An aspartate with two leucines beside it marks the helical part of this binding site on a DUF3850 domain-containing protein from unclassified Caudoviricetes. Strands and loops make up the rest.

Target sequence: MLTLNIKEKYLLPILDGDKTFEIREKRDRNFHVGQYICLKHTASEVVNHKNVIINTMLIIKIKYITNYAQKPDYVVFSFDKVGDVMTELEEIKHD

Starting minibinder, 90 residues: MSEKEEKEELLSRAKEFLKKLKEEYAKGEVKLSDRDKYFHQRYILLILKALGVDIKVIFEIMEKVSKIKSVEEAIETLEFGVEKLEEKIK

Predicted starting complex, target first:
């Protein structure tokens, strides 16, 4: 499953249901209708002198794709959210 | 910003979010929205950090918190966290 990084300010409208699309540079990726994608926001906190990584993940399913009126190599795709938003914690060892 | 000022700011923001959840509950909302689920988990994590909870216990608590889907349970857990943080500041 392809993972795309997303900043919090762009994730929140998606969680609200107001934003149902993404604009992405295609690069070497193959975006297609019916594809499942993981949108991932990563943050960090220092807890007890250790770095804790907070991953927020949302699975989406592409509904429609177009490159109309976009810069070369850019696509716009719409999607449905699949399931609930998920949060996972990771500890990164210090030293 | 001092540790006390950081905890007071966290408390203020968590109370504002708690007020919003209570308003949703009063309107008859049962299921936690994706946005509220995101912020609920975020505030609980930050409160546990501010309380000085051991990291292993934080991970255990957050696994359970991540499964909360109801507005009512989100209110109950956040109220408890807010109360404990208030007690620690005073």

Every structure and binding outcome here is computed, not measured. Each step mutates the binder and is compared with the current lead, initially the starting design.

## Step 1: R35I + K49A

How would you characterise the effect of R35I + K49A on binding?

Result: Strongly unfavourable, by prediction. In the lead's second helix, R35 lies across target L12 and L15 and forms a salt bridge with D16, while K49 pairs with target E45. Both charges disappear, and the variant cannot be placed reliably.

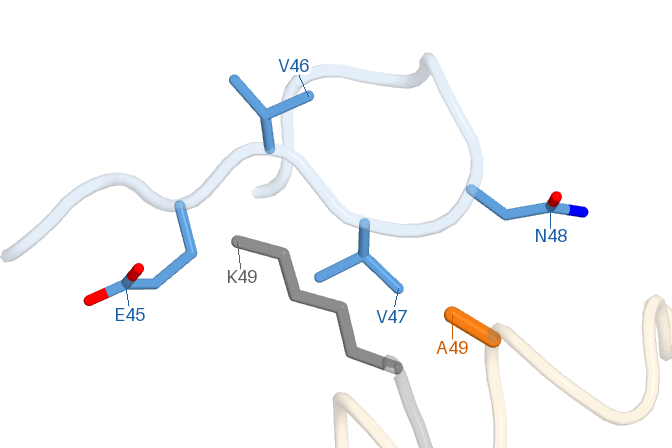
K49A near target E45, V46, V47 and N48, with the old side chain gray, the new one orange and the target blue. The close-ups each come from a single predicted structure, whose polar contacts are dashed; some don't hold up in repeat predictions, and the text doesn't count them.

## Step 2: R35M + Y38H

What is the net effect of R35M + Y38H?

Result: A large predicted loss, with no dependable pose. Binder Y38 normally hydrogen-bonds to target E8 and rests against L12, L15 and T56. Histidine is shorter and more polar, and methionine cannot replace arginine's charge.

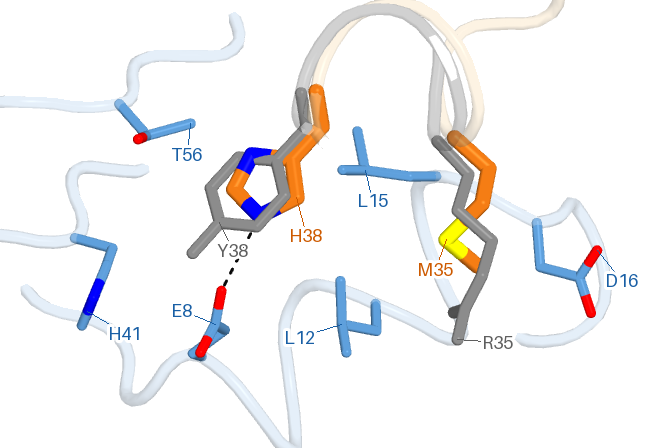
R35M + Y38H beside target E8, L12, L15 and D16.

## Step 3: R35L + K37M

Is R35L + K37M likely to make the binder stickier?

Result: No, likely far less sticky. The salt bridges from binder R35 to target D16 and from binder K37 to target D84 become impossible, and the pose is uncertain. Hydrophobic side chains probably serve these acids poorly.

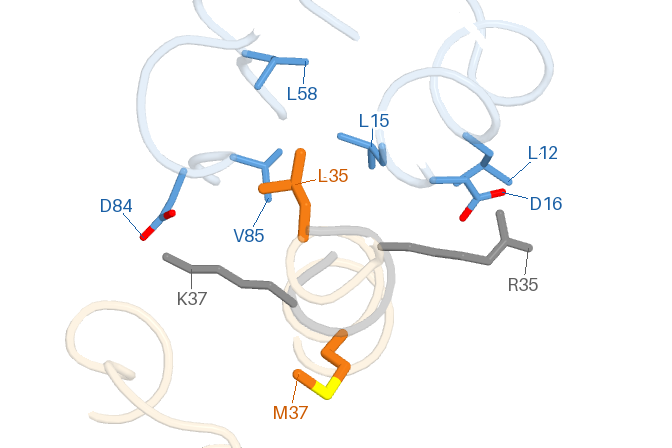
R35L + K37M laid onto the earlier pose, near target D16 and D84.

## Step 4: R35K + R42W

Should you expect R35K + R42W to leave binding intact, or change it?

Result: Predicted binding stays about the same, so the lead stands. Lysine keeps the bridge to target D16, though not the leucine contacts. Tryptophan trades a bridge to target E45 for packing against A43, E45 and I54. The retained charge at binder position 35 may explain the tolerance.

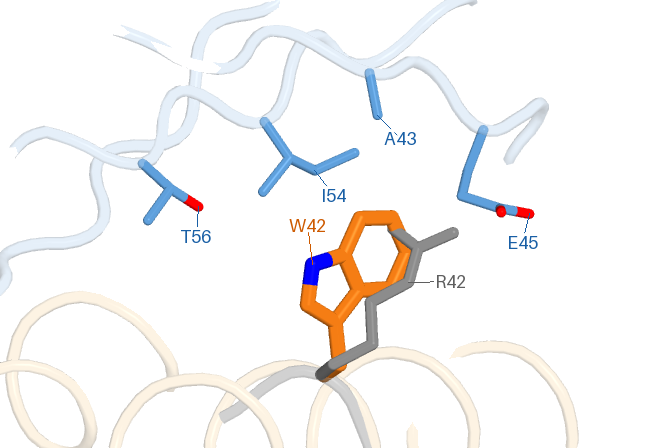
R42W beside target A43, E45 and I54.

## Step 5: E3I + D34Q

How does E3I + D34Q affect binding?

Result: Favourably, by prediction, and this becomes the current lead. Binder D34, in the second helix, paired with target K81 but sat near the like-charged D84. Glutamine hydrogen-bonds to D84 and keeps the bond to the target's V85 backbone. Relieved repulsion plausibly outweighs the salt bridges lost by binder residues 34 and 37. Binder I3, in the first helix, makes no steady contact, though its share is untested.

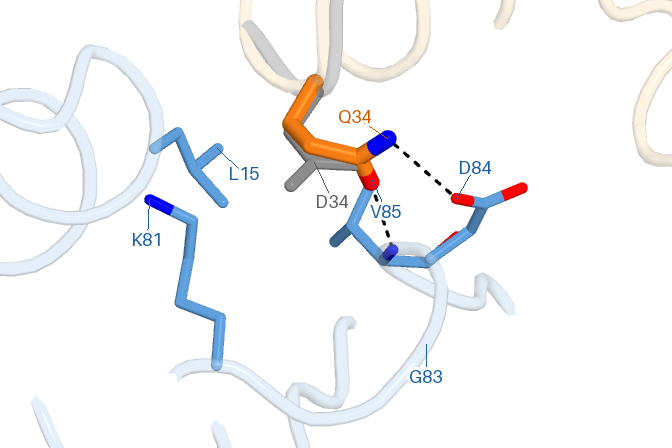
D34Q beside target K81, D84 and V85.

## Step 6: R35A + R42N

What is the net effect of R35A + R42N?

Result: A predicted loss. Alanine touches target L15 but cannot pair with D16, and asparagine loses the bridge to target E45 without finding another partner.

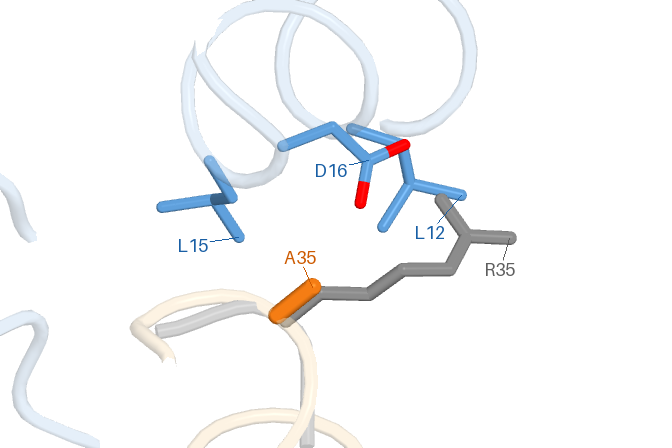
R35A facing target L12, L15 and D16.

## Step 7: Q34V + Q41S

Is Q34V + Q41S likely to make the binder stickier?

Result: No, likely much less sticky, with no trustworthy pose. Valine lacks the amide that binder Q34 offers target D84 and V85, and serine may be too short to inherit binder Q41's hydrogen bond to target T87.

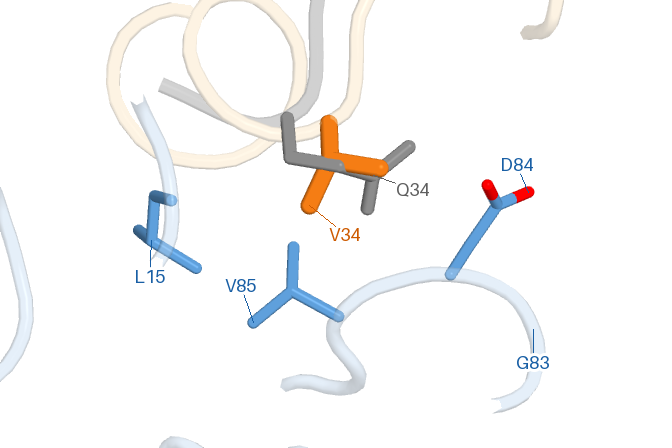
Q34V near target L15, D84 and V85.

## Step 8: Q34R + R35N

Should you expect Q34R + R35N to change binding?

Result: Yes, for the worse, as modelled. Binder R34 bonds to the target's G83 backbone but brings positive charge near K81, while binder N35 only grazes target D16 and the leucines. Binder K37 regains its bridge to target D84, apparently too little compensation.

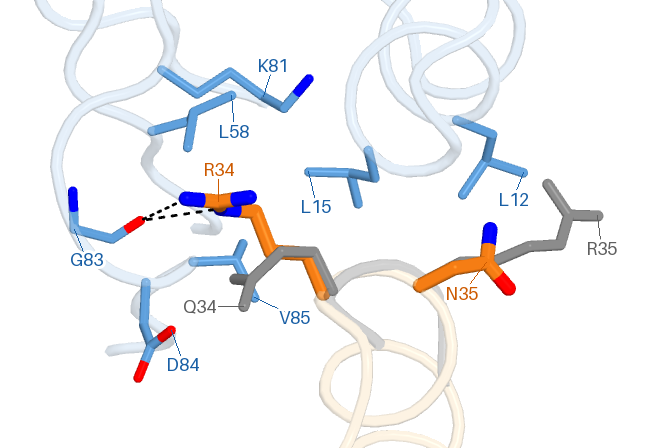
Q34R + R35N near target L12, L15, K81 and G83.

## Step 9: Y38D + L46Y

How would you characterise the effect of Y38D + L46Y?

Result: Predicted binding suffers greatly, and no pose is convincing. Aspartate removes the ring that covered the target's leucines and would put an acid near target E8. Binder L46 only brushed target E45, although a bulky tyrosine there could also interfere.

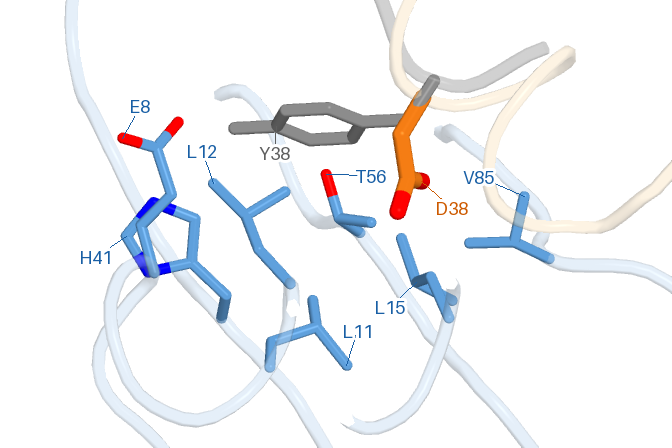
Y38D laid onto the earlier pose, near target E8, L12 and L15.

## Step 10: R35I + Y38K

What is the net effect of R35I + Y38K?

Result: A large computed loss, with placement uncertain. Lysine might pair with target E8, but lacks tyrosine's flat face for the leucines. Isoleucine cannot bridge to target D16.

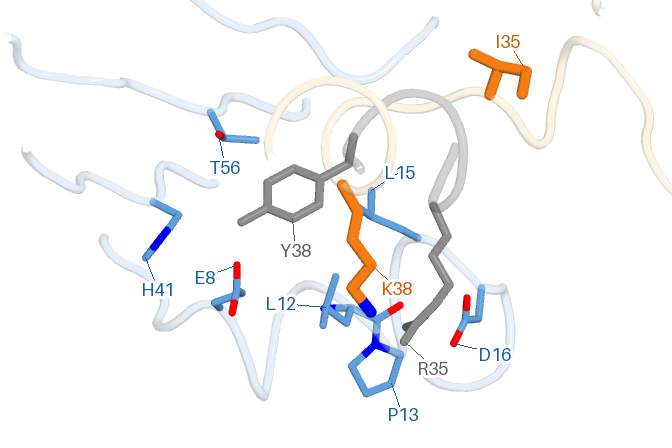
R35I + Y38K laid onto the earlier pose, near target E8, L12 and D16.

## Step 11: R35H + Y38Q

Is R35H + Y38Q likely to make the binder stickier?

Result: No, likely far less sticky, and again without a reliable pose. Both newcomers can hydrogen-bond, but histidine is mostly uncharged and glutamine has no ring. Polarity alone seems insufficient for the target's helix.

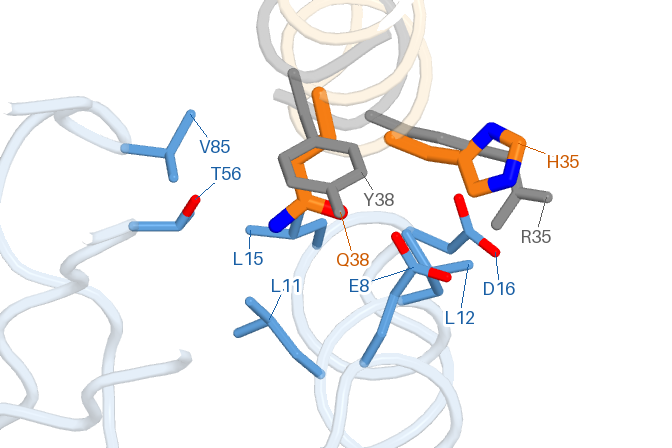
R35H + Y38Q laid onto the earlier pose, near target E8, L15 and D16.

## Step 12: R35I + L45Q

Should you expect R35I + L45Q to leave binding intact?

Result: No, predicted binding is much worse, and the pose is unresolved. Binder L45, in the second helix, nestles against target I54 and L89, a greasy patch that glutamine probably suits poorly. Losing the bridge to target D16 could also account for the drop.

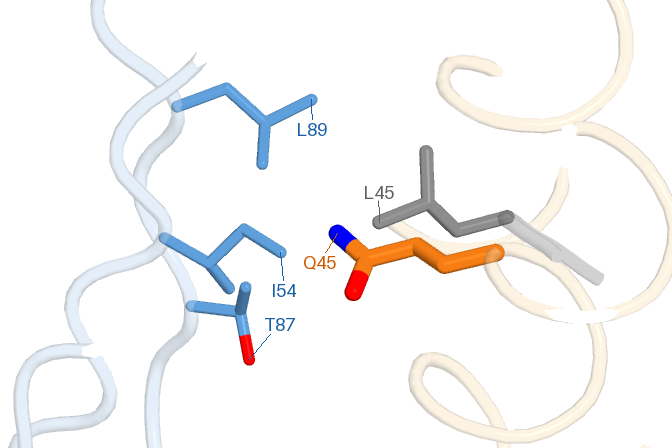
L45Q laid onto the earlier pose, near target I54, T87 and L89.

## Step 13: R35M + Y38D

How does R35M + Y38D affect binding?

Result: Very unfavourably, by prediction, with no credible placement. The charge facing target D16 and the ring covering target L12 and L15 vanish together, so their costs cannot be separated.

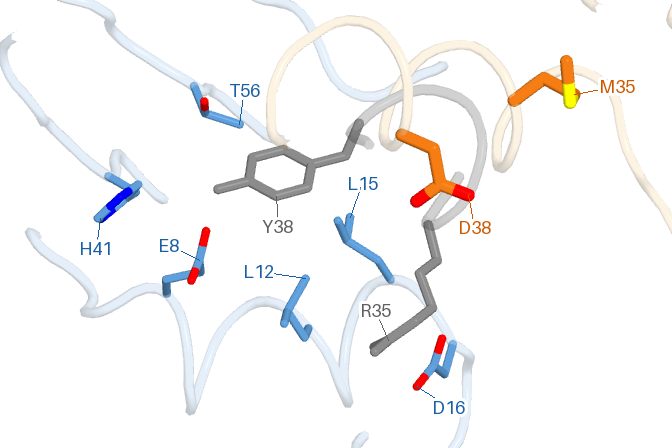
R35M + Y38D laid onto the earlier pose, near target E8, L12, L15 and D16.

## Step 14: K37Q + Y38K

What is the net effect of K37Q + Y38K?

Result: A large predicted loss, and the pose is doubtful even with binder R35 present. As in step 9, this points toward the missing tyrosine, though binder K37's contacts with target D84 and V85 may also matter.

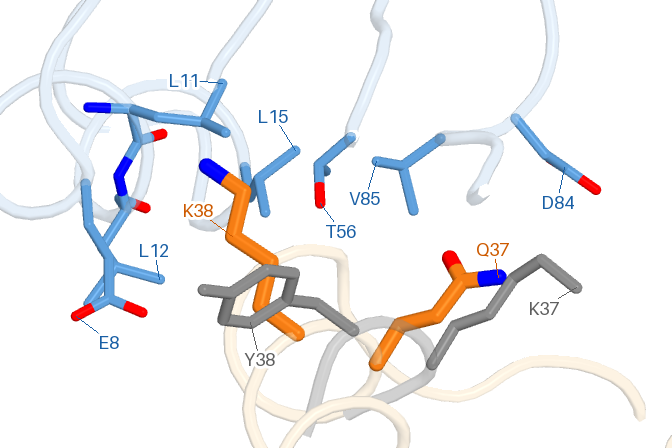
K37Q + Y38K laid onto the earlier pose, near target E8, L12, D84 and V85.

## Step 15: R42Y + D54H

Is R42Y + D54H likely to make the binder stickier?

Result: No, likely about unchanged, so the lead stays. Tyrosine replaces the salt bridge to target E45 with a hydrogen bond. Binder position 54, in a loop, only skims target N48 either way. With step 4, this suggests that binder position 42 needs no charge.

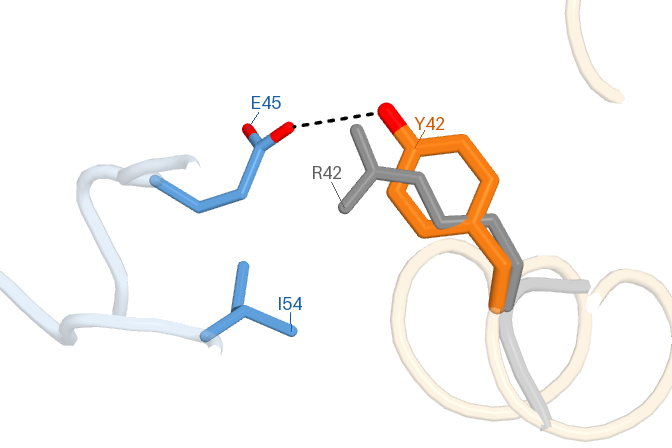
R42Y beside target E45 and I54.

## Step 16: I55K + I75V

Should you expect I55K + I75V to change binding?

Result: Yes, greatly for the better, as modelled, making this the current lead. Binder I55, in the third helix, touched target K50, V52 and E91, whereas lysine lies against L89. Binder position 75, in the fourth helix, has no steady contact before or after.

The pose shifts: binder M1 now bonds to target H49, and binder I3 meets target N48 and H49. Binder K49 loses its bridge to target E45, and binder Q41 a hydrogen bond to target T87. The new seating may explain the gain, but neither mutation is tested alone.

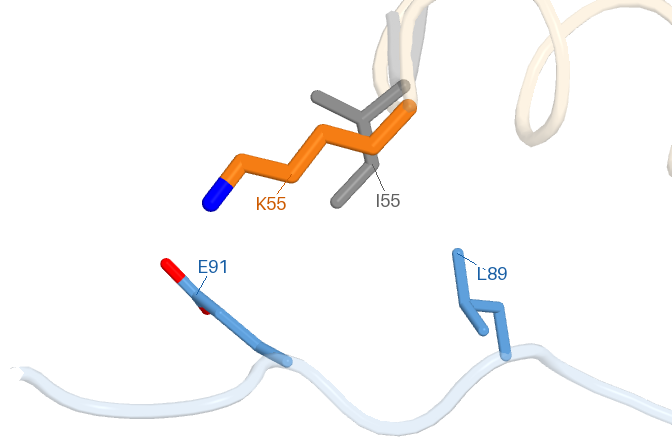
I55K near target L89 and E91, with the old binder laid onto the new pose.

## Step 17: Q34Y + K55M

How would you characterise the effect of Q34Y + K55M?

Result: Unfavourable, by prediction. Tyrosine bonds to the target's G83 backbone but gives up the hydrogen bonds to D84 and V85. Methionine touches target L89 and E91. Elsewhere, binder R13 loses a bridge to target E45 and binder E6 its packing against target H49, which new contacts with target T87 apparently fail to offset.

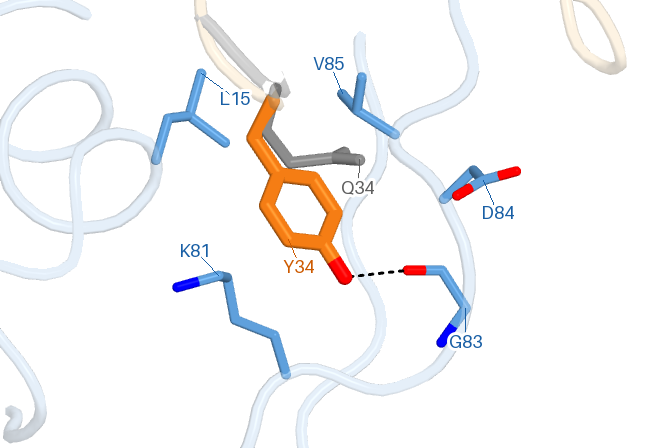
Q34Y near target K81, G83, D84 and V85.

## Step 18: R35G + L46K

What is the net effect of R35G + L46K?

Result: A large predicted loss. Glycine abandons the bridge to target D16 and may loosen the binder's helix. Lysine pairs with target E45 but gives up leucine's contact with I54, and binder R13's bridge to E45 disappears.

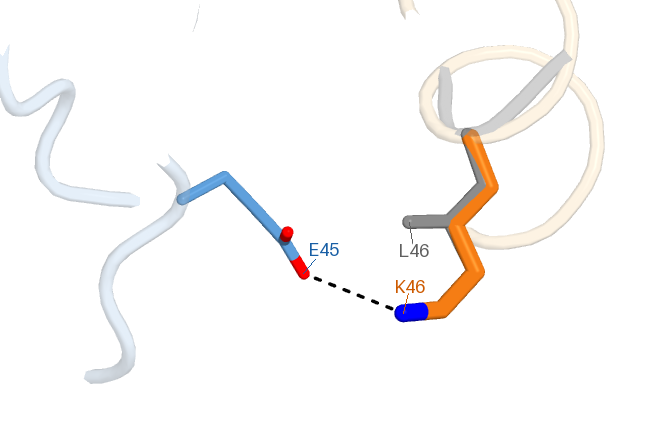
L46K beside target E45, with the old binder laid onto the new pose.

## The resulting design

The best design comes from step 16 and carries E3I + D34Q + I55K + I75V. Its modelled interface is confident, and its predicted binding far exceeds that of the start.

Final sequence: MSIKEEKEELLSRAKEFLKKLKEEYAKGEVKLSQRDKYFHQRYILLILKALGVDKKVIFEIMEKVSKIKSVEEAVETLEFGVEKLEEKIK

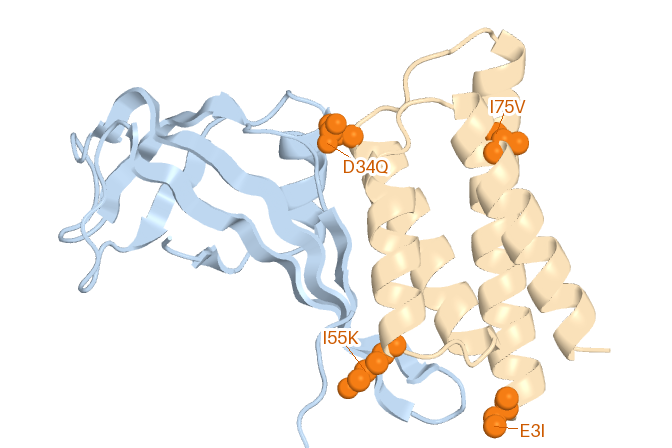
The final complex, with the target pale blue, the binder pale orange and side chains that differ from the start as orange spheres.

## What this target wants

Mutations always come in pairs here, so single-position preferences are inferences. The predictions favor a long, positive side chain at binder position 35, facing target D16, and tyrosine at binder position 38, covering target L12 and L15 while bonding to E8. At binder position 34 they favor neutral glutamine, between target K81 and D84.

Along the target's strands, they favor keeping binder Q41 near T87, and binder leucines 45 and 46 against I54. Binder position 42 tolerates arginine or a large aromatic near target E45. The favored pose sets binder K55 against target L89 and the binder's first helix against target N48 and H49.

In the binder, the predictions argue against removing the charge at 35, replacing the tyrosine at 38, or putting a charged or bulky residue at 34.